The target is a CZB domain-containing protein from Hydrogenophilus. The site is a helical surface where many charged side chains mingle with a few nonpolar ones, and the 66-residue minibinder meets it with two helices and the loop between them.

Target sequence: MGIFDWLKGLAFFRGRDITGIREEDLDFDKWRNAHRVWRQRLQRVMKGEEPAPDPALVEVDNRCELGQWIHGPGKRFYGDLPVFQELIAEHAAFHRAAAQILRHWQEGDMRAVRRLLNGEYEMRSMRVISDLTELERIILGR

Starting binder sequence: QPLSIEEYRYLRRLRYALMDILYDYGFQQFKQRKAENGDDDDDIFIDDDFIEEMEEIMEEIFELFQ

Backbone model:
């Protein structure tokens, strides 16, 4: 039977543009790190060390590099995977939580800021990182 | 035997439920330590050491479900 040989042939094309996605376009380390450092950015904003972004622009989840991939090539090739479907939801929720933190901060409601930043925001961040790690294992075998 | 898609989704939800439980427990311990040092709730933010510890726990949970 040729199906195992055909599958081995696909493995030999790793790093080529056979699927429309190249391995260099999938930087899971960069995406995980970008979400880890977002907390520090929010803290710099709240200390006055960095200008506050518009919460409405932060809420939009398709402007960052990961969001562009999720709503474009990622969805086209992996949109049926349960982990990808969860990544869509958790990534959008992460952006909404970040925007809500900024809105509460602008209103002076620091209790709500602490509650979100210590709670839902951080859990959404950890879930996004977990989904990316699972997706990387599925796509790249790592 | 391979998991069905519904069994796979169930195990993912269970993993996330466990992550939530352990995060909440870890955060309660963090708050208790801060209270014993005289810090009040209005000034409590999690720190990098807590976040790193939780990330290590979440990685261990992920590996248990593979």
């Amino acid at each position: 039977m040729g199906i195992f040989d055909w599958l081995k042939g696909l493995a030999f094309f790793r790093g080529r543009d056979i699927t429309g996605i190249r391995e260099e376009d999938l930087d899971f380390d960069k995406w995980r790190n970008a979400h880890r450092v977002w907390r520090q950015r929010l803290q710099r904003v709240m200390k006055g060390e960095e200008p506050a972004p518009d919460p409405a622009l932060v809420e939009v989840d398709n402007r960052c590099e990961l969001g562009q991939w999720i709503h474009g090539p990622g969805k086209r090739f992996y949109g049926d995977l349960p982990v990808f479907q969860e990544l869509i939801a958790e990534h959008a929720a992460f952006h909404r939580a970040a925007a809500q933190i900024l809105r509460h901060w602008q209103e002076g409601d620091m209790r709500a800021v602490r509650r979100l930043l210590n709670g839902e925001y951080e859990m959404r961040s950890m879930r996004v990182i977990s989904d990316l790690t699972e997706l990387e294992r599925i796509i790249l075998g790592r | 035997q391979p998991l069905s898609i519904e069994e796979y989704r169930y195990l993912r939800r269970l993993r996330y439920a466990l992550m939530d439980i352990l995060y909440d427990y870890g955060f309660q311990q963090f708050k208790q330590r801060k209270a014993e040092n005289g810090d009040d709730d209005d000034d409590i933010f999690i720190d990098d050491d807590f976040i790193e510890e939780m990330e290590e726990i979440m990685e261990e949970i992920f590996e248990l479900f593979q």

All structures and binding effects here are computed, and would need confirming by experiment. Each round makes replacements in the binder and is compared with the working design, the best so far.

Take I44->Y, in the loop, where I44 hydrogen-bonds through its backbone to target N118. If this were the only difference, would binding remain the same? Yes, it is predicted to stay about level, and I44 is kept. Tyrosine makes the same bond, which probably asks little of the side chain.

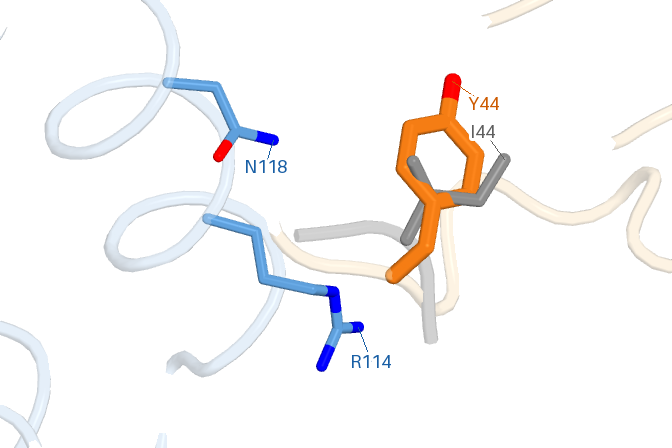
I44->Y near target R114 and N118, with the old side chain gray, the new one orange and target residues blue. These views use one predicted model apiece and draw its polar contacts as dashes; the text goes by what most predictions agree on, which may be fewer bonds.

Loop residue I46 also bonds to target N118 through its backbone, and rests against N118 and E122. Would I46->V tighten or loosen the grip? Tighten it, by prediction, and this becomes the working design. Valine keeps both N118 contacts but leaves E122, while binder I51 leaves target R39. The smaller side chain may seat the loop more easily, though lost contacts alone cannot explain a gain.

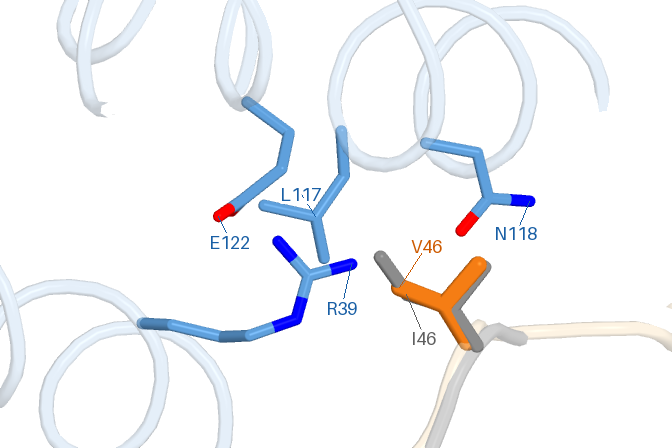
I46->V with target R39, L117, N118 and E122.

Binder F27, in the first helix, touches target N118, and loop residue F45 lies against V113, R114 and L117. How should F27->Y + F45->I rank against the working design? Far below it in predicted binding. Neither new residue holds a steady contact, the binder shifts, and its D42 lets go of target R111 and R114. Either replacement could be responsible.

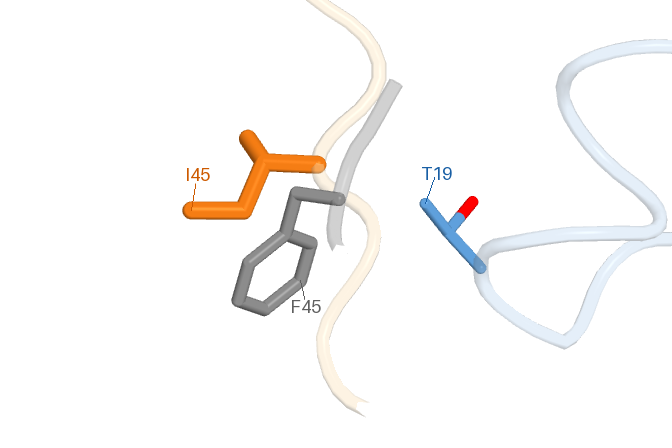
F45->I near target T19, with the old binder laid onto the new pose.

Binder V46 holds target N118, while F65, in the second helix, has no steady partner. Does V46->Q + F65->M show enhanced affinity? No, predicted affinity is greatly diminished. The binder finds no reliable placement, leaving no contacts to tell us why.

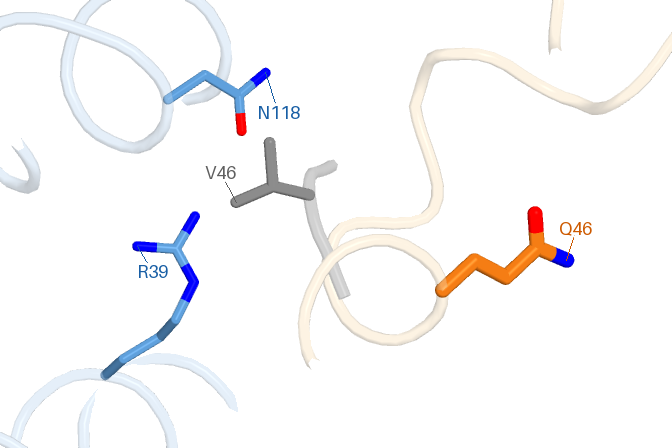
V46->Q near target R39 and N118, overlaid on the earlier pose.

Now consider F45->V + F62->A. F45 covers target V113, R114 and L117, and F62, in the second helix, covers T133, E134 and R137. Would binding remain the same? Yes, roughly, in the prediction, so the working design stands. Valine reaches only R114, and alanine nothing steadily. Binder R12 switches its salt bridge from target E134 to E86, I51 regains R39, and E63 loses R137. Apparently neither ring is indispensable.

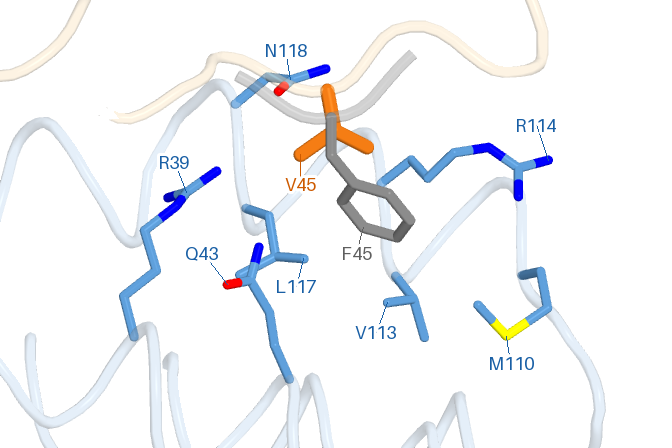
F45->V with target R39, Q43, M110, V113, R114, L117 and N118.

Would V46->T + F62->H tighten or loosen the grip, given that V46 sits on target N118 and F62 on T133, E134 and R137? Loosen it greatly, by prediction, with no dependable bound arrangement. Since alanine was tolerated at 62, suspicion falls on the polar threonine, although histidine may bring its own trouble.

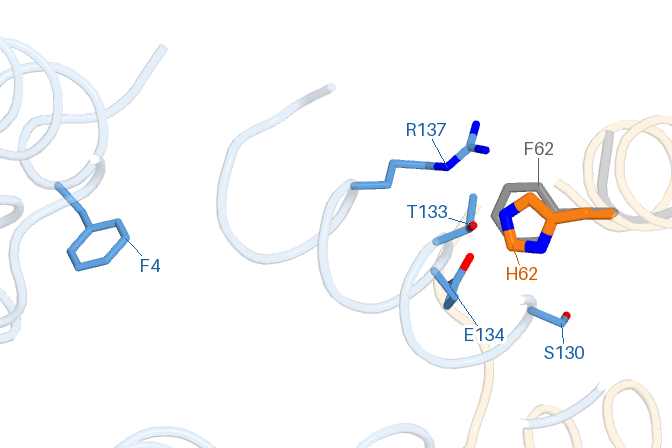
F62->H with target F4, S130, T133, E134 and R137.

The binder's terminal Q66 only grazes target R137. Where should Q66->E rank? Far below the working design in computed binding. Glutamate lies against R137 and forms a salt bridge, and binder F45 gains target M46, but binder E63 loses its own bridge to R137. One bridge merely succeeds another, which does not explain so large a drop.

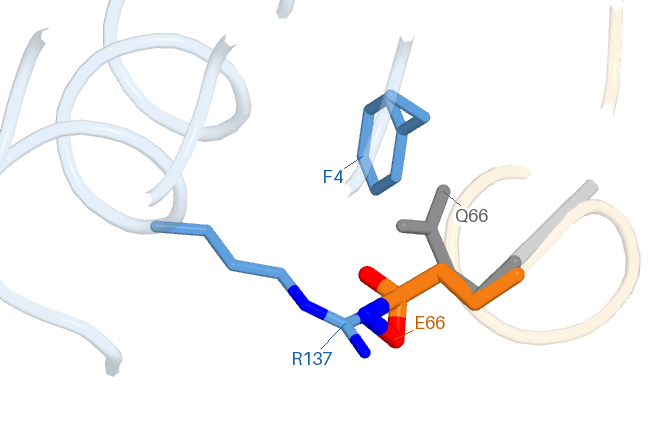
Q66->E with target F4 and R137.

Binder Y8, in the first helix, touches target I3, L7, P82 and E134 and hydrogen-bonds to E134; loop residue D43 pairs with R114. Does Y8->H + D43->E enhance affinity? No, the predicted loss is large, and the binding position becomes uncertain. Histidine may not span tyrosine's patch, or the longer acid may sit poorly.

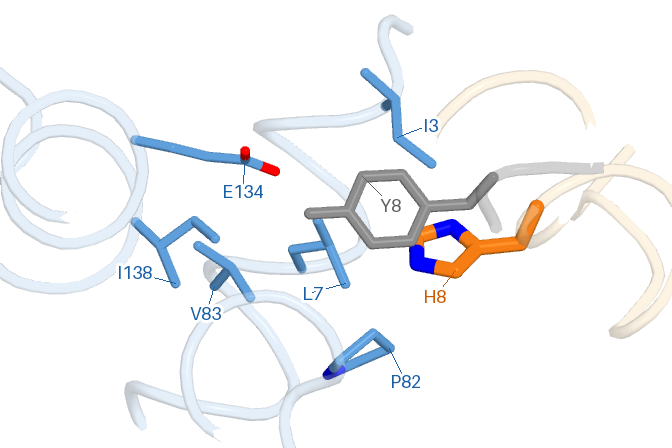
Y8->H near target I3, L7, P82, V83, E134 and I138, overlaid on the earlier pose.

Binder I5 leans on target P82, and V46 on N118. With I5->N + V46->S, would binding remain the same? No, it is expected to fall sharply, and no convincing complex emerges. Both replacements trade a nonpolar side chain for a polar one, and we cannot separate their effects.

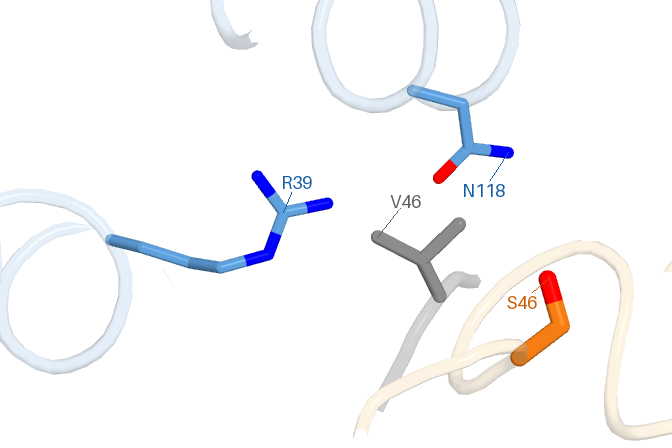
V46->S near target R39 and N118, overlaid on the earlier pose.

Loop residue D42 forms a salt bridge with target R111 and a backbone hydrogen bond with R114. Would D42->M tighten or loosen the grip? Loosen it severely, in the prediction, leaving the binder without a settled position. This replacement stands alone, and suggests that the loop needs a short acid beside these arginines.

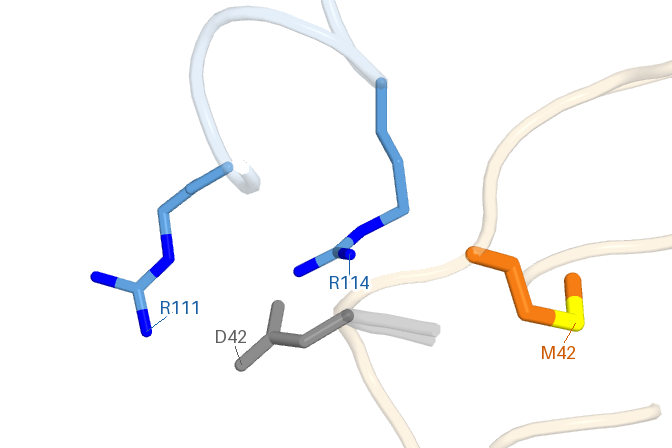
D42->M near target R111 and R114, overlaid on the earlier pose.

In the first helix, R15 hydrogen-bonds to target S130 and pairs with E134, while Q66 brushes R137. How should R15->Q + Q66->R rank? Above the working design in predicted binding, and both replacements carry forward. Q15 keeps the S130 bond, and R66 bonds to the backbone of target R142. Binder R9 gains Q85, and R12 trades V83 and its E134 bridge for bonds to E86 and S130; E63 loses R137. The rearranged polar network may help, but neither replacement earns sole credit.

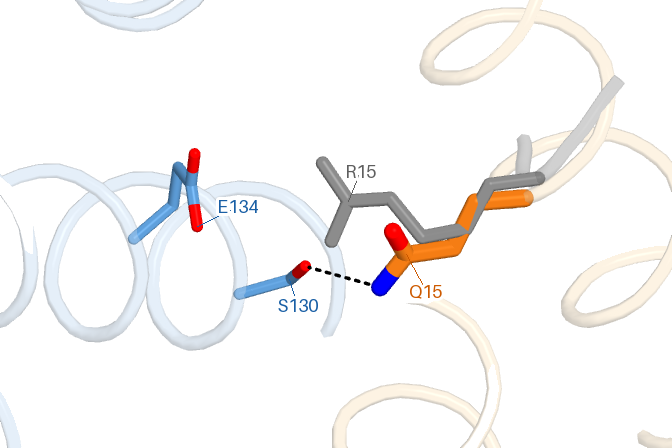
R15->Q with target S130 and E134.

In the second helix, D48 scarcely reaches target Q40, and F62 lies on T133, E134 and R137. Does D48->R + F62->Q enhance affinity? No, computed affinity drops steeply, with no trustworthy docking. An arginine near target R36 and R39 might be repelled, though glutamine could also be at fault.

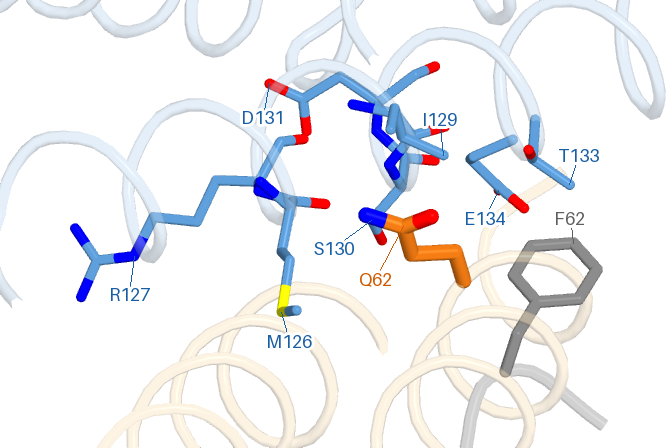
F62->Q near target M126, R127, I129, S130, D131, T133 and E134, overlaid on the earlier pose.

Binder Y16 hydrogen-bonds to target E86 and D131 and touches E90 and R127; F45 touches M46, V113, R114 and L117. With Y16->F + F45->I, would binding remain the same? No, it is predicted to increase, giving a new working design. F16 gives up the hydrogen bonds but lies against E86, E90 and R127, and I45 touches only R114. Binder Y8 gains packing on E134, while I5 leaves P82. Perhaps the ring at 16 matters more than its hydroxyl. Isoleucine is evidently acceptable at 45 here, which casts suspicion on F27->Y in the earlier pairing.

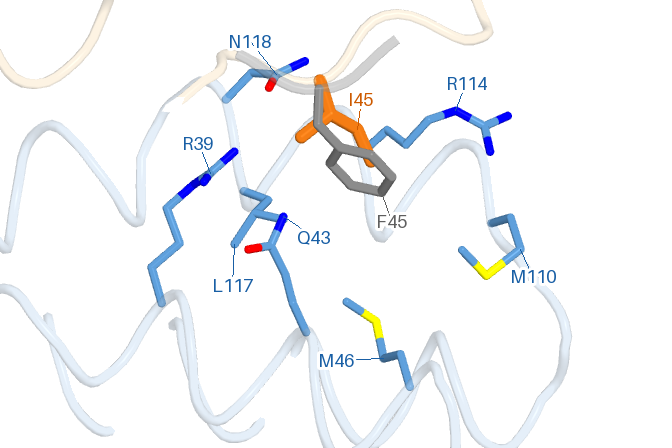
F45->I with target R39, Q43, M46, M110, R114, L117 and N118.

Binder I51, in the second helix, rests against target R39 and E122. Would I51->R tighten or loosen the grip? Loosen it, by prediction. Arginine keeps both contacts and adds a salt bridge to E122, but brings its positive charge close to R39. That repulsion plausibly outweighs the bridge.

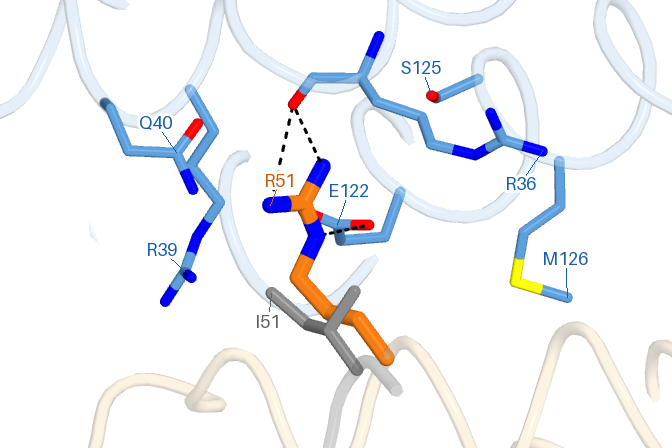
I51->R with target R36, R39, Q40, E122, S125 and M126.

Binder F27 touches target N118, and E55, in the second helix, lies against R36 in a salt bridge. Where should F27->L + E55->G rank? Below the working design in modelled binding. Leucine still meets N118, but glycine abandons R36 and only skims M126, and binder F62 loses R137. The missing bridge and glycine's tendency to weaken helices are plausible causes, though leucine may contribute.

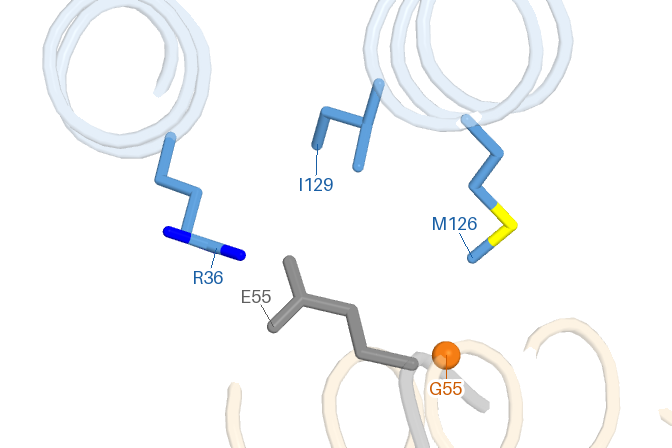
E55->G with target R36, M126 and I129.

Back in the loop, D42 holds target R111 and R114, and the I44 backbone holds N118. Does D42->H + I44->L enhance affinity? No, it is predicted to be much diminished, with no clear binding mode. Position 44 accepted tyrosine and position 42 rejected methionine, so losing the acid is the likelier cause.

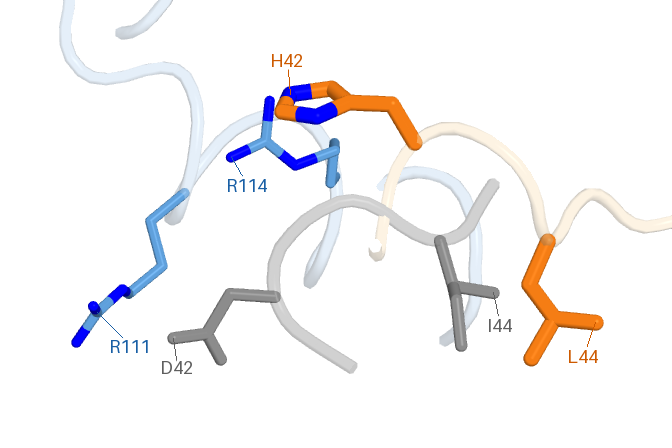
D42->H + I44->L near target R111 and R114, overlaid on the earlier pose.

Binder R12 forms salt bridges with target E86 and D131, hydrogen-bonds to S130, and lies against E86 and E134. If R12->M were the only difference, would binding remain the same? No, it is expected to weaken drastically, and the binder has no assured placement. Methionine offers length without charge, which this acidic cluster seems to require.

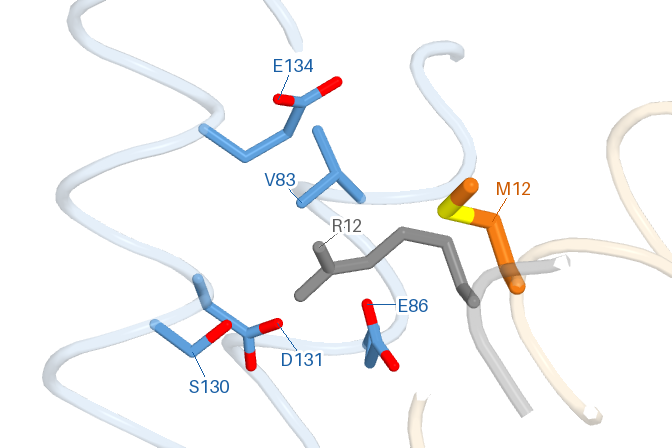
R12->M near target V83, E86, S130, D131 and E134, overlaid on the earlier pose.

Binder F27 rests on target N118, and the V46 backbone now bonds to both R39 and N118. Would F27->H + V46->Y tighten or loosen the grip? Loosen it greatly, by prediction, with no credible fit. Tyrosine may crowd the loop, or histidine may suit position 27 poorly.

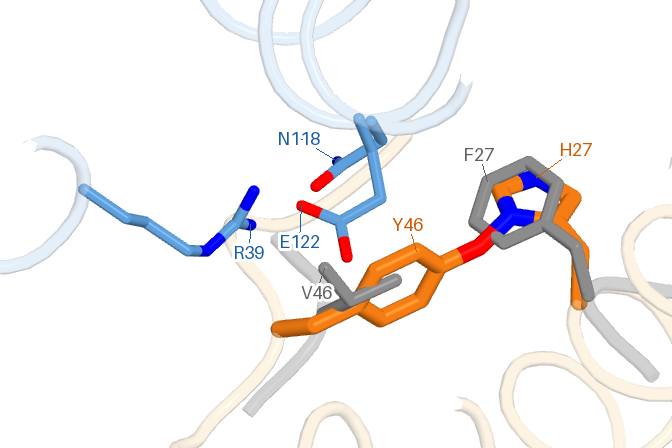
F27->H + V46->Y with target R39, N118 and E122.

The best design overall carries R15->Q + Y16->F + F45->I + I46->V + Q66->R. Its predicted binding is far better than at the start, and its interface is modelled with confidence.

Final binder sequence: QPLSIEEYRYLRRLQFALMDILYDYGFQQFKQRKAENGDDDDDIIVDDDFIEEMEEIMEEIFELFR

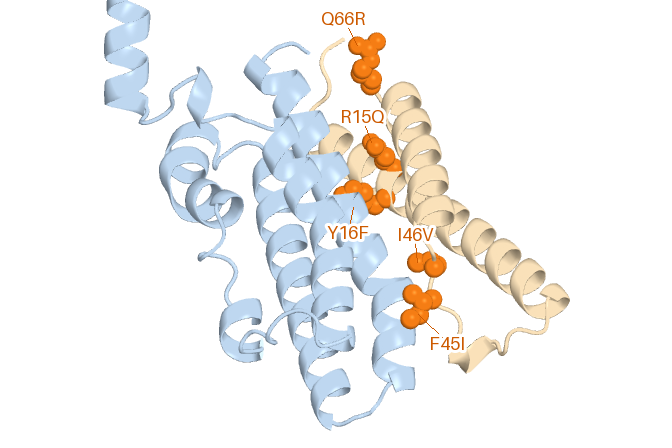
The final complex, target pale blue and binder pale orange, with side chains that differ from the start as orange spheres.

So what does this target want? Single replacements show most clearly what the predictions favor: arginine at binder 12 facing the target's acidic cluster, aspartate at 42 beside R111, valine over isoleucine at 46, and isoleucine over arginine at 51. Paired replacements suggest keeping Y8, F27 and E55, and support Q15, F16, I45 and R66 in combination. Binder M19, Y23, M54 and M58 gather around target M126, though none was varied. Position 44 works through its backbone, and 45 and 62 can accept smaller nonpolar side chains.

The predictions discourage removing the charges at 12 and 42, placing a positive charge beside target R39, and putting glutamate at 66. Polar or bulky residues at 46 also look risky, although each was tried with a second replacement. A new salt bridge alone does not promise better predicted binding, so weigh it against the neighbouring charges and the contacts it displaces.